Side-chain changes in a minibinder against a DUF4287 domain-containing protein

The target is a DUF4287 domain-containing protein: MRTEAIENGTDRSWAEWLTFFDRIGAASLDHAALARAVEADGQVTGWWAQAVVIHYEQETGRRVEGQVTGGKFAANASKTVPGDLDEGLARWVALVSDDDAFGGVPLDAEPSSSATEKWRYWRCPLADGSRIQVTVSAKDGGKVVVAVQHDRLESAEDRDRWKAYWRERLTGL

The starting binder, and first lead, is: GPKEELELFGLEIKAADFVEAHFDADNPTPPSSPELQKKFAATIRWLSLPVDKKRASYDELEDVLN

This is the structural model for those sequences.
Amino acid sequence: MRTEAIENGTDRSWAEWLTFFDRIGAASLDHAALARAVEADGQVTGWWAQAVVIHYEQETGRRVEGQVTGGKFAANASKTVPGDLDEGLARWVALVSDDDAFGGVPLDAEPSSSATEKWRYWRCPLADGSRIQVTVSAKDGGKVVVAVQHDRLESAEDRDRWKAYWRERLTGL
Amino acid sequence: GPKEELELFGLEIKAADFVEAHFDADNPTPPSSPELQKKFAATIRWLSLPVDKKRASYDELEDVLN
Repeated sequence: MRTEAIENGTDRSWAEWLTFFDRIGAASLDHAALARAVEADGQVTGWWAQAVVIHYEQETGRRVEGQVTGGKFAANASKTVPGDLDEGLARWVALVSDDDAFGGVPLDAEPSSSATEKWRYWRCPLADGSRIQVTVSAKDGGKVVVAVQHDRLESAEDRDRWKAYWRERLTGL
Repeated sequence: GPKEELELFGLEIKAADFVEAHFDADNPTPPSSPELQKKFAATIRWLSLPVDKKRASYDELEDVLN
């Protein structure tokens, strides 16, 4: 249960957190103001303050777990590999070039790539209306991060299945 | 322009990936590193901004995540 973990981590019941949020007028405060108020309260800081605020936003319908712009869901997964941006993209392309479907879902169009000075991109729409978006970006020490976002997913259950799928595929990167 | 839109999009993906790597809503456990905890808080704050404010603080978050 999600509230149980927050209660254990903050040593404060969720009912007490809700009373706190009501007392500070949380309905009229944005995320930054909520986080500041939680930290000013003095029981938690940093990561736990953010965790409490995120949970409040999710419970009150101000945030849906994993939801992005447009009310859909996204699955994210990544792996860090040695090399430069072009080498990272090439490793990703080699990983997926033989696939005509992902997770049983056919491609809707040929994948495409693009680049800026600091980024490489790879994109592929799927037949179910979802899309795969991959970025390659620099990381210190002669490495790059290959990050997969699979978005336009209809449910949190779809997001969880796709996250597991991409985590497994990325082991071969 | 189009270049700036692609770069913002890339940073949003990188930020979302970082958040998911350091937050499991079903079993939240903070990273042991205070530095990672501060990076997490900064990243969540940035992701919650409207597009104009995200653009204005792009370089700052990029430095945090590099």

Every structure and binding effect described here is computed, not measured.

Is the T29I candidate likely to gain or lose affinity? Likely neither; predicted affinity holds. The binder's loop residue Thr29 only grazes target Trp47, so little may be at stake, though the isoleucine version cannot be placed reliably.

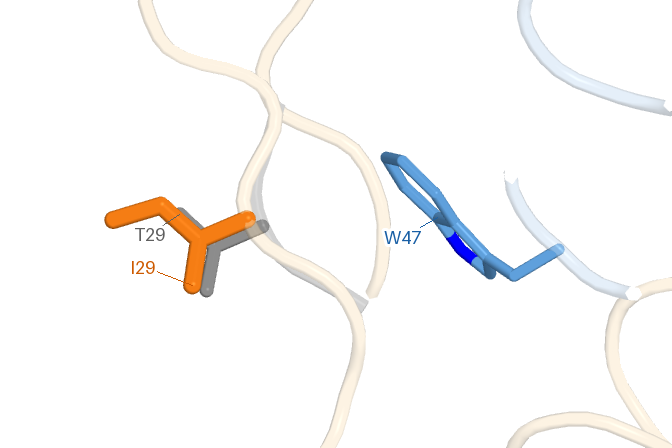
T29I beside target Trp47, with the old side chain gray, the new one orange and the target blue. Here and below, any dashes link polar atoms that lie close in one sampled model; some don't hold up in repeat predictions, and the text doesn't count them.

Is L6F+I13M favourable for binding? No, it is predicted to be unfavourable. In binder helix 1, Leu6 rests against target Thr116 and Tyr121, and Ile13 against Gln149. The replacements may fit these strand positions less well, but the pose is uncertain and neither can be singled out.

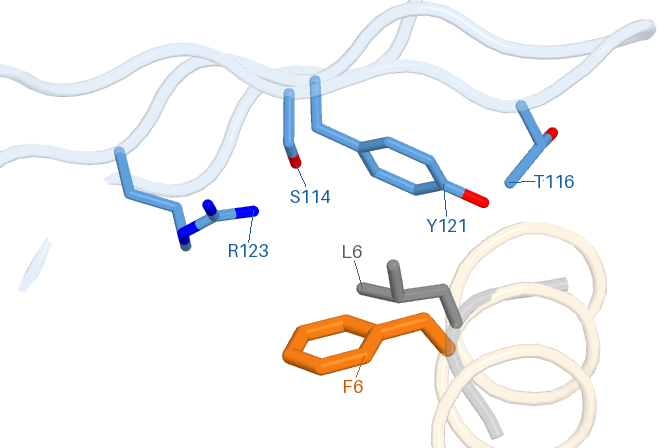
L6F, overlaid on the earlier design's pose, near target Ser114, Thr116, Tyr121 and Arg123.

What happens to binding with D17L+T29V? It is predicted to stay roughly unchanged. Leucine cannot keep the hydrogen bond from Asp17, in helix 1, to target Ser78, which suggests that bond is dispensable. No dependable model shows what either new side chain does.

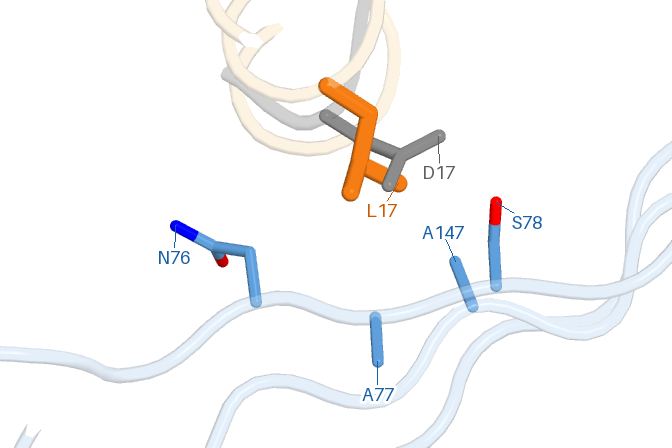
D17L near target Asn76, Ala77, Ser78 and Ala147.

Would one expect L11S to bind less well than the current lead? No, comparable binding is expected. The small serine gives up most of Leu11's packing between helix 1 and target Trp119. Hydrogen bonds from binder Lys14 to Ser137 and binder Tyr58 to Trp119 also disappear, so the contacts do not explain the tolerance.

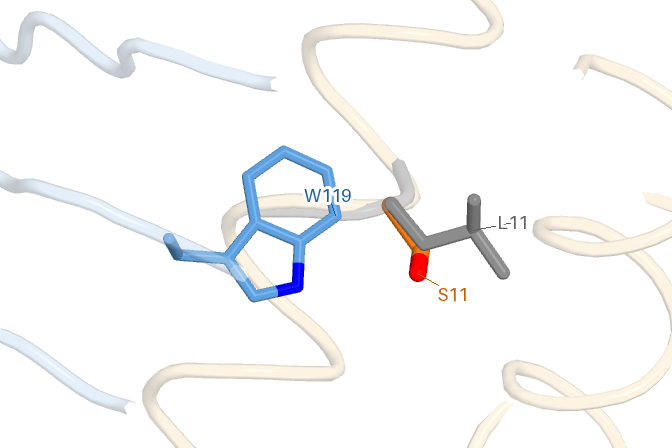
L11S beside target Trp119.

Is A16F+T29I positive, negative or null for predicted affinity? Null, most likely. Ala16 in helix 1 just reaches target Asn76 and Gln149, and phenylalanine finds no lasting partner. Ile29 skims target Trp47 as threonine does. The added hydrophobic surface apparently goes unused.

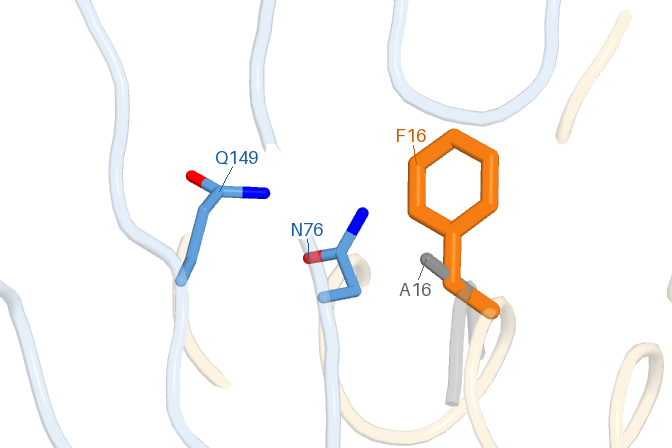
A16F near target Asn76 and Gln149.

Is L6Y+F9K likely to gain or lose affinity? Probably neither, by the prediction. Binder Tyr6 trades target Thr116 for Ser114 and Arg123, staying against Tyr121 but losing the backbone hydrogen bond to it. Further along helix 1, Lys9 replaces packing against target Gln133 with a hydrogen bond to Gln149, but brings its positive charge near Arg131. Gains and costs may cancel.

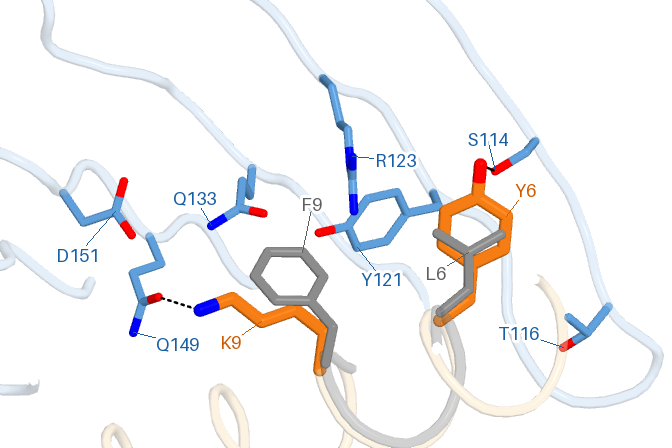
L6Y+F9K among target Ser114, Thr116, Tyr121, Arg123, Gln133 and Gln149.

Does P28T+Q37F favour binding? It is predicted to be neutral. In the binder's loop, threonine loosens Pro28's hold on target Ala5 and Trp47. In helix 2, phenylalanine extends Gln37's contact with Trp47 to target Gly46 and Gln50, perhaps compensating.

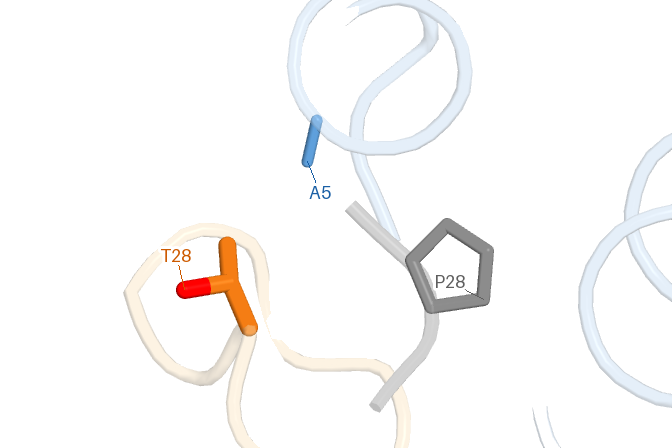
P28T beside target Ala5, with the old binder overlaid on the new pose.

What does E7Q+P31V do to binding? Predicted binding gets weaker. Glu7 in helix 1 lies against target Thr116 and Trp119, and the loop's Pro31 against target Trp47. Losing the charge or the proline's rigidity could matter, but the candidate has no trustworthy pose to tell which.

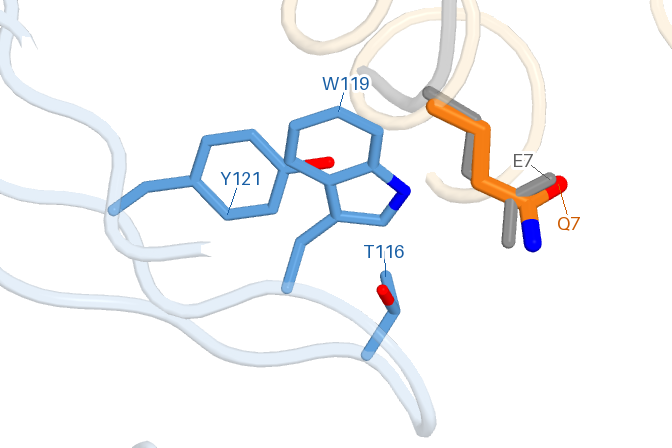
E7Q near target Thr116, Trp119 and Tyr121.

Would one anticipate weaker binding from E7H+A25N? Yes, weaker binding is predicted. Histidine replaces the glutamate beside target Thr116 and Trp119, while asparagine enlarges a loop alanine that brushes target Arg2 and Glu65. The new contacts are unresolved. Glu7 falls under suspicion again, though it does not change alone.

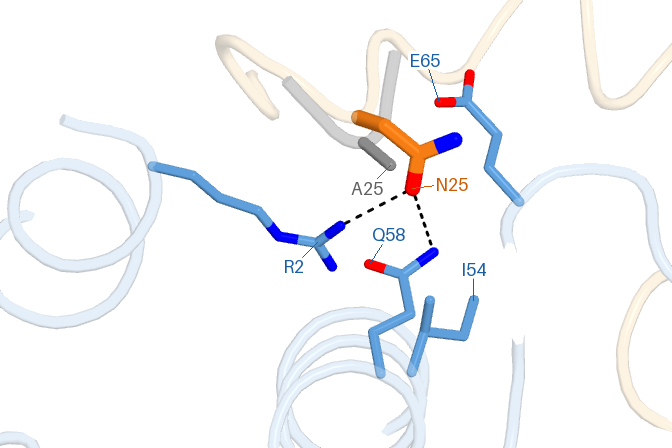
A25N near target Arg2, Ile54, Gln58 and Glu65.

How does L6Y+F23I rate for predicted affinity? Negative, most likely. The binder's loop residue Phe23 sits against target Trp47 and Ala51. Because L6Y is tolerated alongside F9K, losing the Phe23 ring is the likelier cause, although no reliable pose confirms it.

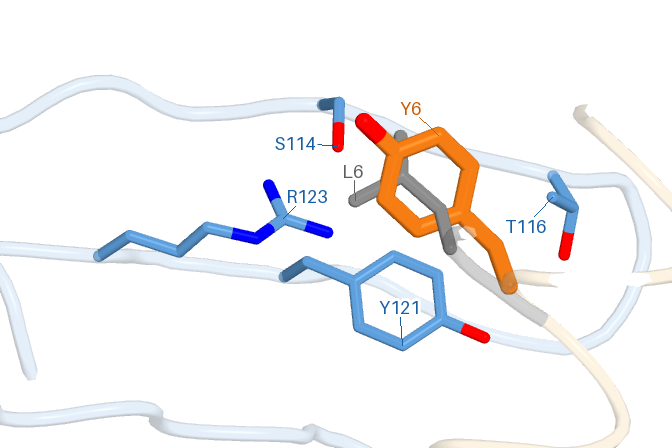
L6Y near target Ser114, Thr116, Tyr121 and Arg123.

Is K14R+R45Q likely to gain or lose affinity? A large gain is predicted, and this candidate becomes the current lead. In helix 1, Arg14 keeps lysine's hydrogen bonds to target Ser137 and the Ala138 backbone, and its packing shifts from Trp119 to Val145, despite the like charge of nearby Lys139. Binder Glu7 gains a hydrogen bond to Thr116. In helix 2, Arg45 lightly touches target Glu39 and Gln50, and Gln45 meets His31, Ala35 and Gln50 just as lightly. The broad guanidinium group at position 14 may suit the strand surface, but the changes share the credit.

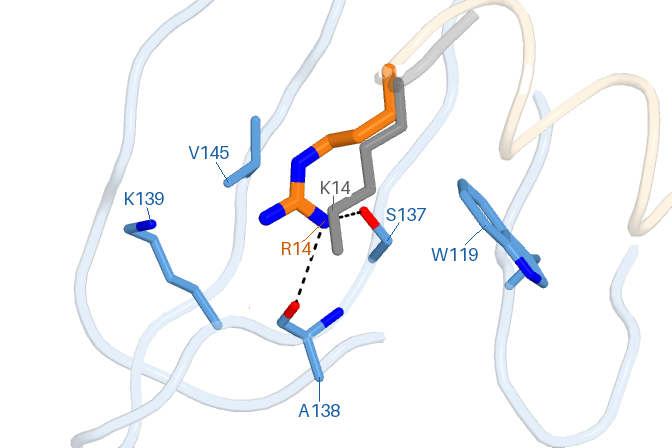
K14R among target Trp119, Ser137, Ala138, Lys139 and Val145.

Is D17A a favourable change? Yes, it is predicted to be, and it is carried forward into the current lead. Alanine gives up the hydrogen bond to target Ser78 and makes only faint contact there. Meanwhile binder Ile13 gains packing against Thr135 and Ala147, and binder Arg14 against Trp119, although helix 2 loses contacts with target Gln50 and Arg63. A small side chain may let helix 1 settle closer, which would fit the lack of gain in the earlier leucine candidate.

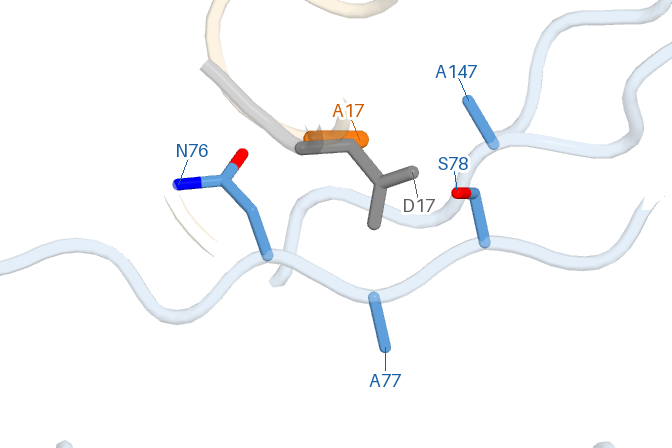
D17A near target Asn76, Ala77, Ser78 and Ala147.

What happens with G10I+P30Y? Predicted binding gets much weaker. Gly10 in helix 1 lies at the edge of contact with target Trp119, Tyr121 and Thr135, and the loop's Pro30 nestles against target Trp47 and Trp48. Isoleucine could wedge the helix away, or tyrosine could distort the loop; without a credible pose, both remain guesses.

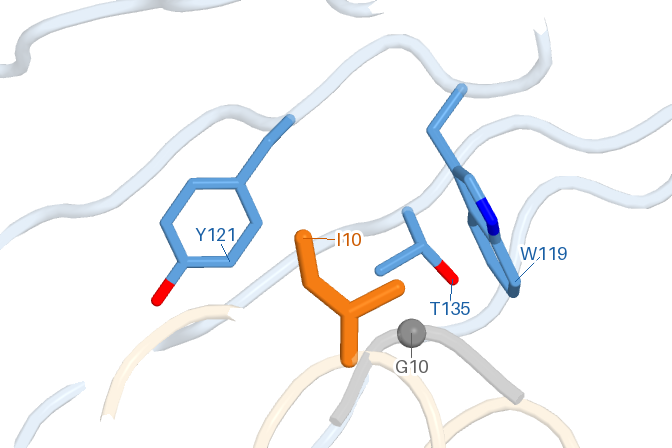
G10I near target Trp119, Tyr121 and Thr135.

Would one expect A21E+F40I to bind less well than the current lead? No, better binding is expected, and this becomes the current lead. In helix 2, Ile40 keeps phenylalanine's contact with target Trp47 but drops Gln50. In helix 1, position 21 goes from grazing target Arg167 to grazing Ser78. Binder Lys39 is no longer near target Lys139, possibly easing repulsion, but the contacts otherwise explain little.

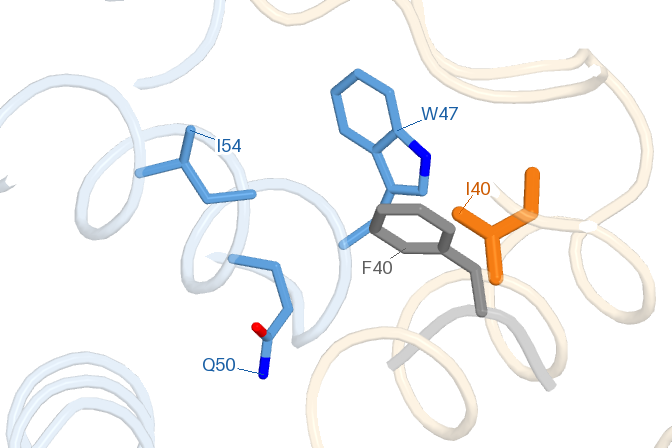
F40I near target Trp47, Gln50 and Ile54.

Is E20N positive, negative or null for computed affinity? Null, most likely, so Glu20 stays. At this helix 1 position, asparagine loses the salt bridges to target Arg159 and Lys163. It still hydrogen-bonds to the Asn76 backbone and also bonds to Lys163, so a neutral polar group may suffice.

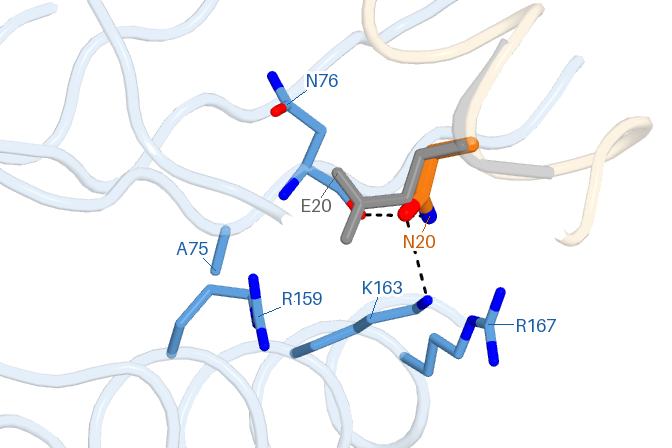
E20N near target Asn76, Arg159 and Lys163.

Is R14M+A16N likely to gain or lose affinity? It is predicted to lose affinity. Met14 still leans on target Trp119 but leaves Val145 and cannot make arginine's hydrogen bonds to Ser137 and Ala138. Asn16 comes up against target Asn76, while binder Glu20 loses its hydrogen bonds there and binder Asn66 loses a bond to Asp140. The missing polar contacts plausibly account for the decline, with either change potentially contributing.

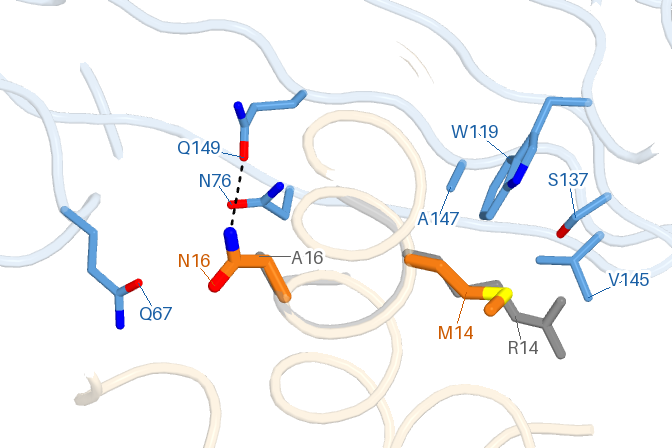
R14M+A16N among target Asn76, Trp119, Ser137 and Val145.

Is F9L+E62D favourable? It is modelled as neither helpful nor harmful, and is not kept. Leu9 has less contact with target Gln133 than phenylalanine does, but binder Ile13 now reaches that residue, perhaps filling in. In helix 3, Asp62 preserves glutamate's salt bridge with target Lys118.

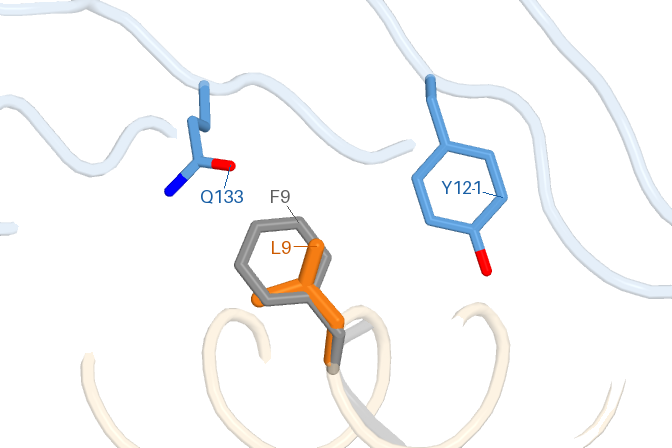
F9L beside target Tyr121 and Gln133.

What does I13N+E62W do to binding? Little, as predicted, so the current lead stands. Asn13 leaves target Gln149 but stays against Thr135 and Ala147, adding hydrogen bonds to Thr135 and the Ala147 backbone. Trp62 exchanges the salt bridge with target Lys118 for packing against Trp119 and Ser137. These new contacts may offset the losses, which include binder Glu20's hydrogen bonds to Asn76.

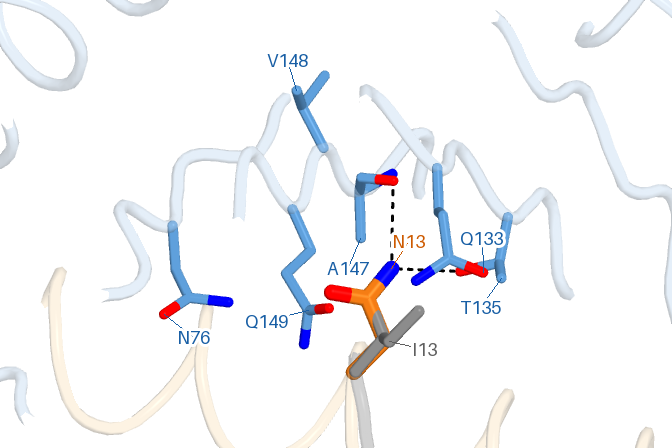
I13N near target Thr135, Ala147 and Gln149.

Would one anticipate E7V+I13F binding less well than the current lead? Yes, far weaker binding is predicted. The short Val7 loses glutamate's packing against target Thr116 and Trp119. Phe13 keeps target Thr135 and Gln149 but swaps Ala147 for Gln133. Binder Arg14 also leaves Val145, and binder Glu20 loses its salt bridge to Arg159. Lost support at position 7, extra bulk at 13, or both may unseat helix 1.

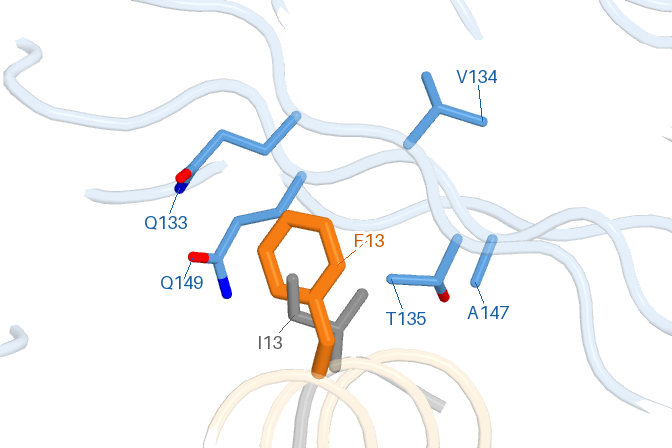
I13F near target Gln133, Thr135, Ala147 and Gln149.

The best design carries K14R+D17A+A21E+F40I+R45Q and is predicted to bind far better than the start, with a confidently modelled interface: GPKEELELFGLEIRAAAFVEEHFDADNPTPPSSPELQKKIAATIQWLSLPVDKKRASYDELEDVLN

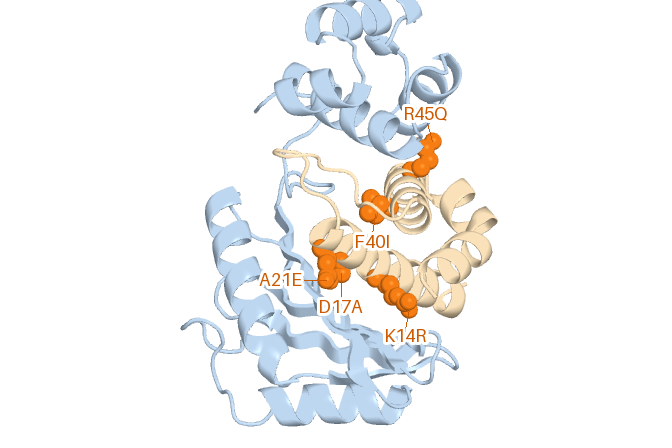
The final complex, with the target pale blue, the binder pale orange and side chains that differ from the start as orange spheres.

The predictions favour a binder whose helix 1 lies close along the target's strands. That means leucine at 6 against Tyr121, glutamate at 7 against Thr116 and Trp119, a medium-sized residue at 13 against Thr135 and Ala147, and arginine at 14 donating hydrogen bonds to Ser137 and Ala138. Alanine is favoured at 17, the only gain traced to a single change, and position 20 accepts glutamate or asparagine beside target Asn76 and Lys163.

Around target Trp47, the predictions favour a largely nonpolar cluster of binder Phe23, Pro30, Pro31 and Ile40. Binder Gln45 adds hydrogen bonds to target Gln50 and the Ala32 backbone in the final model. Binder positions 9, 11, 29 and 62 appear more forgiving. The changes to avoid, each judged only in a pair, are bulky residues at 10 or 30, phenylalanine or methionine at 13, methionine at 14, and replacement of Glu7, Phe23 or Pro31.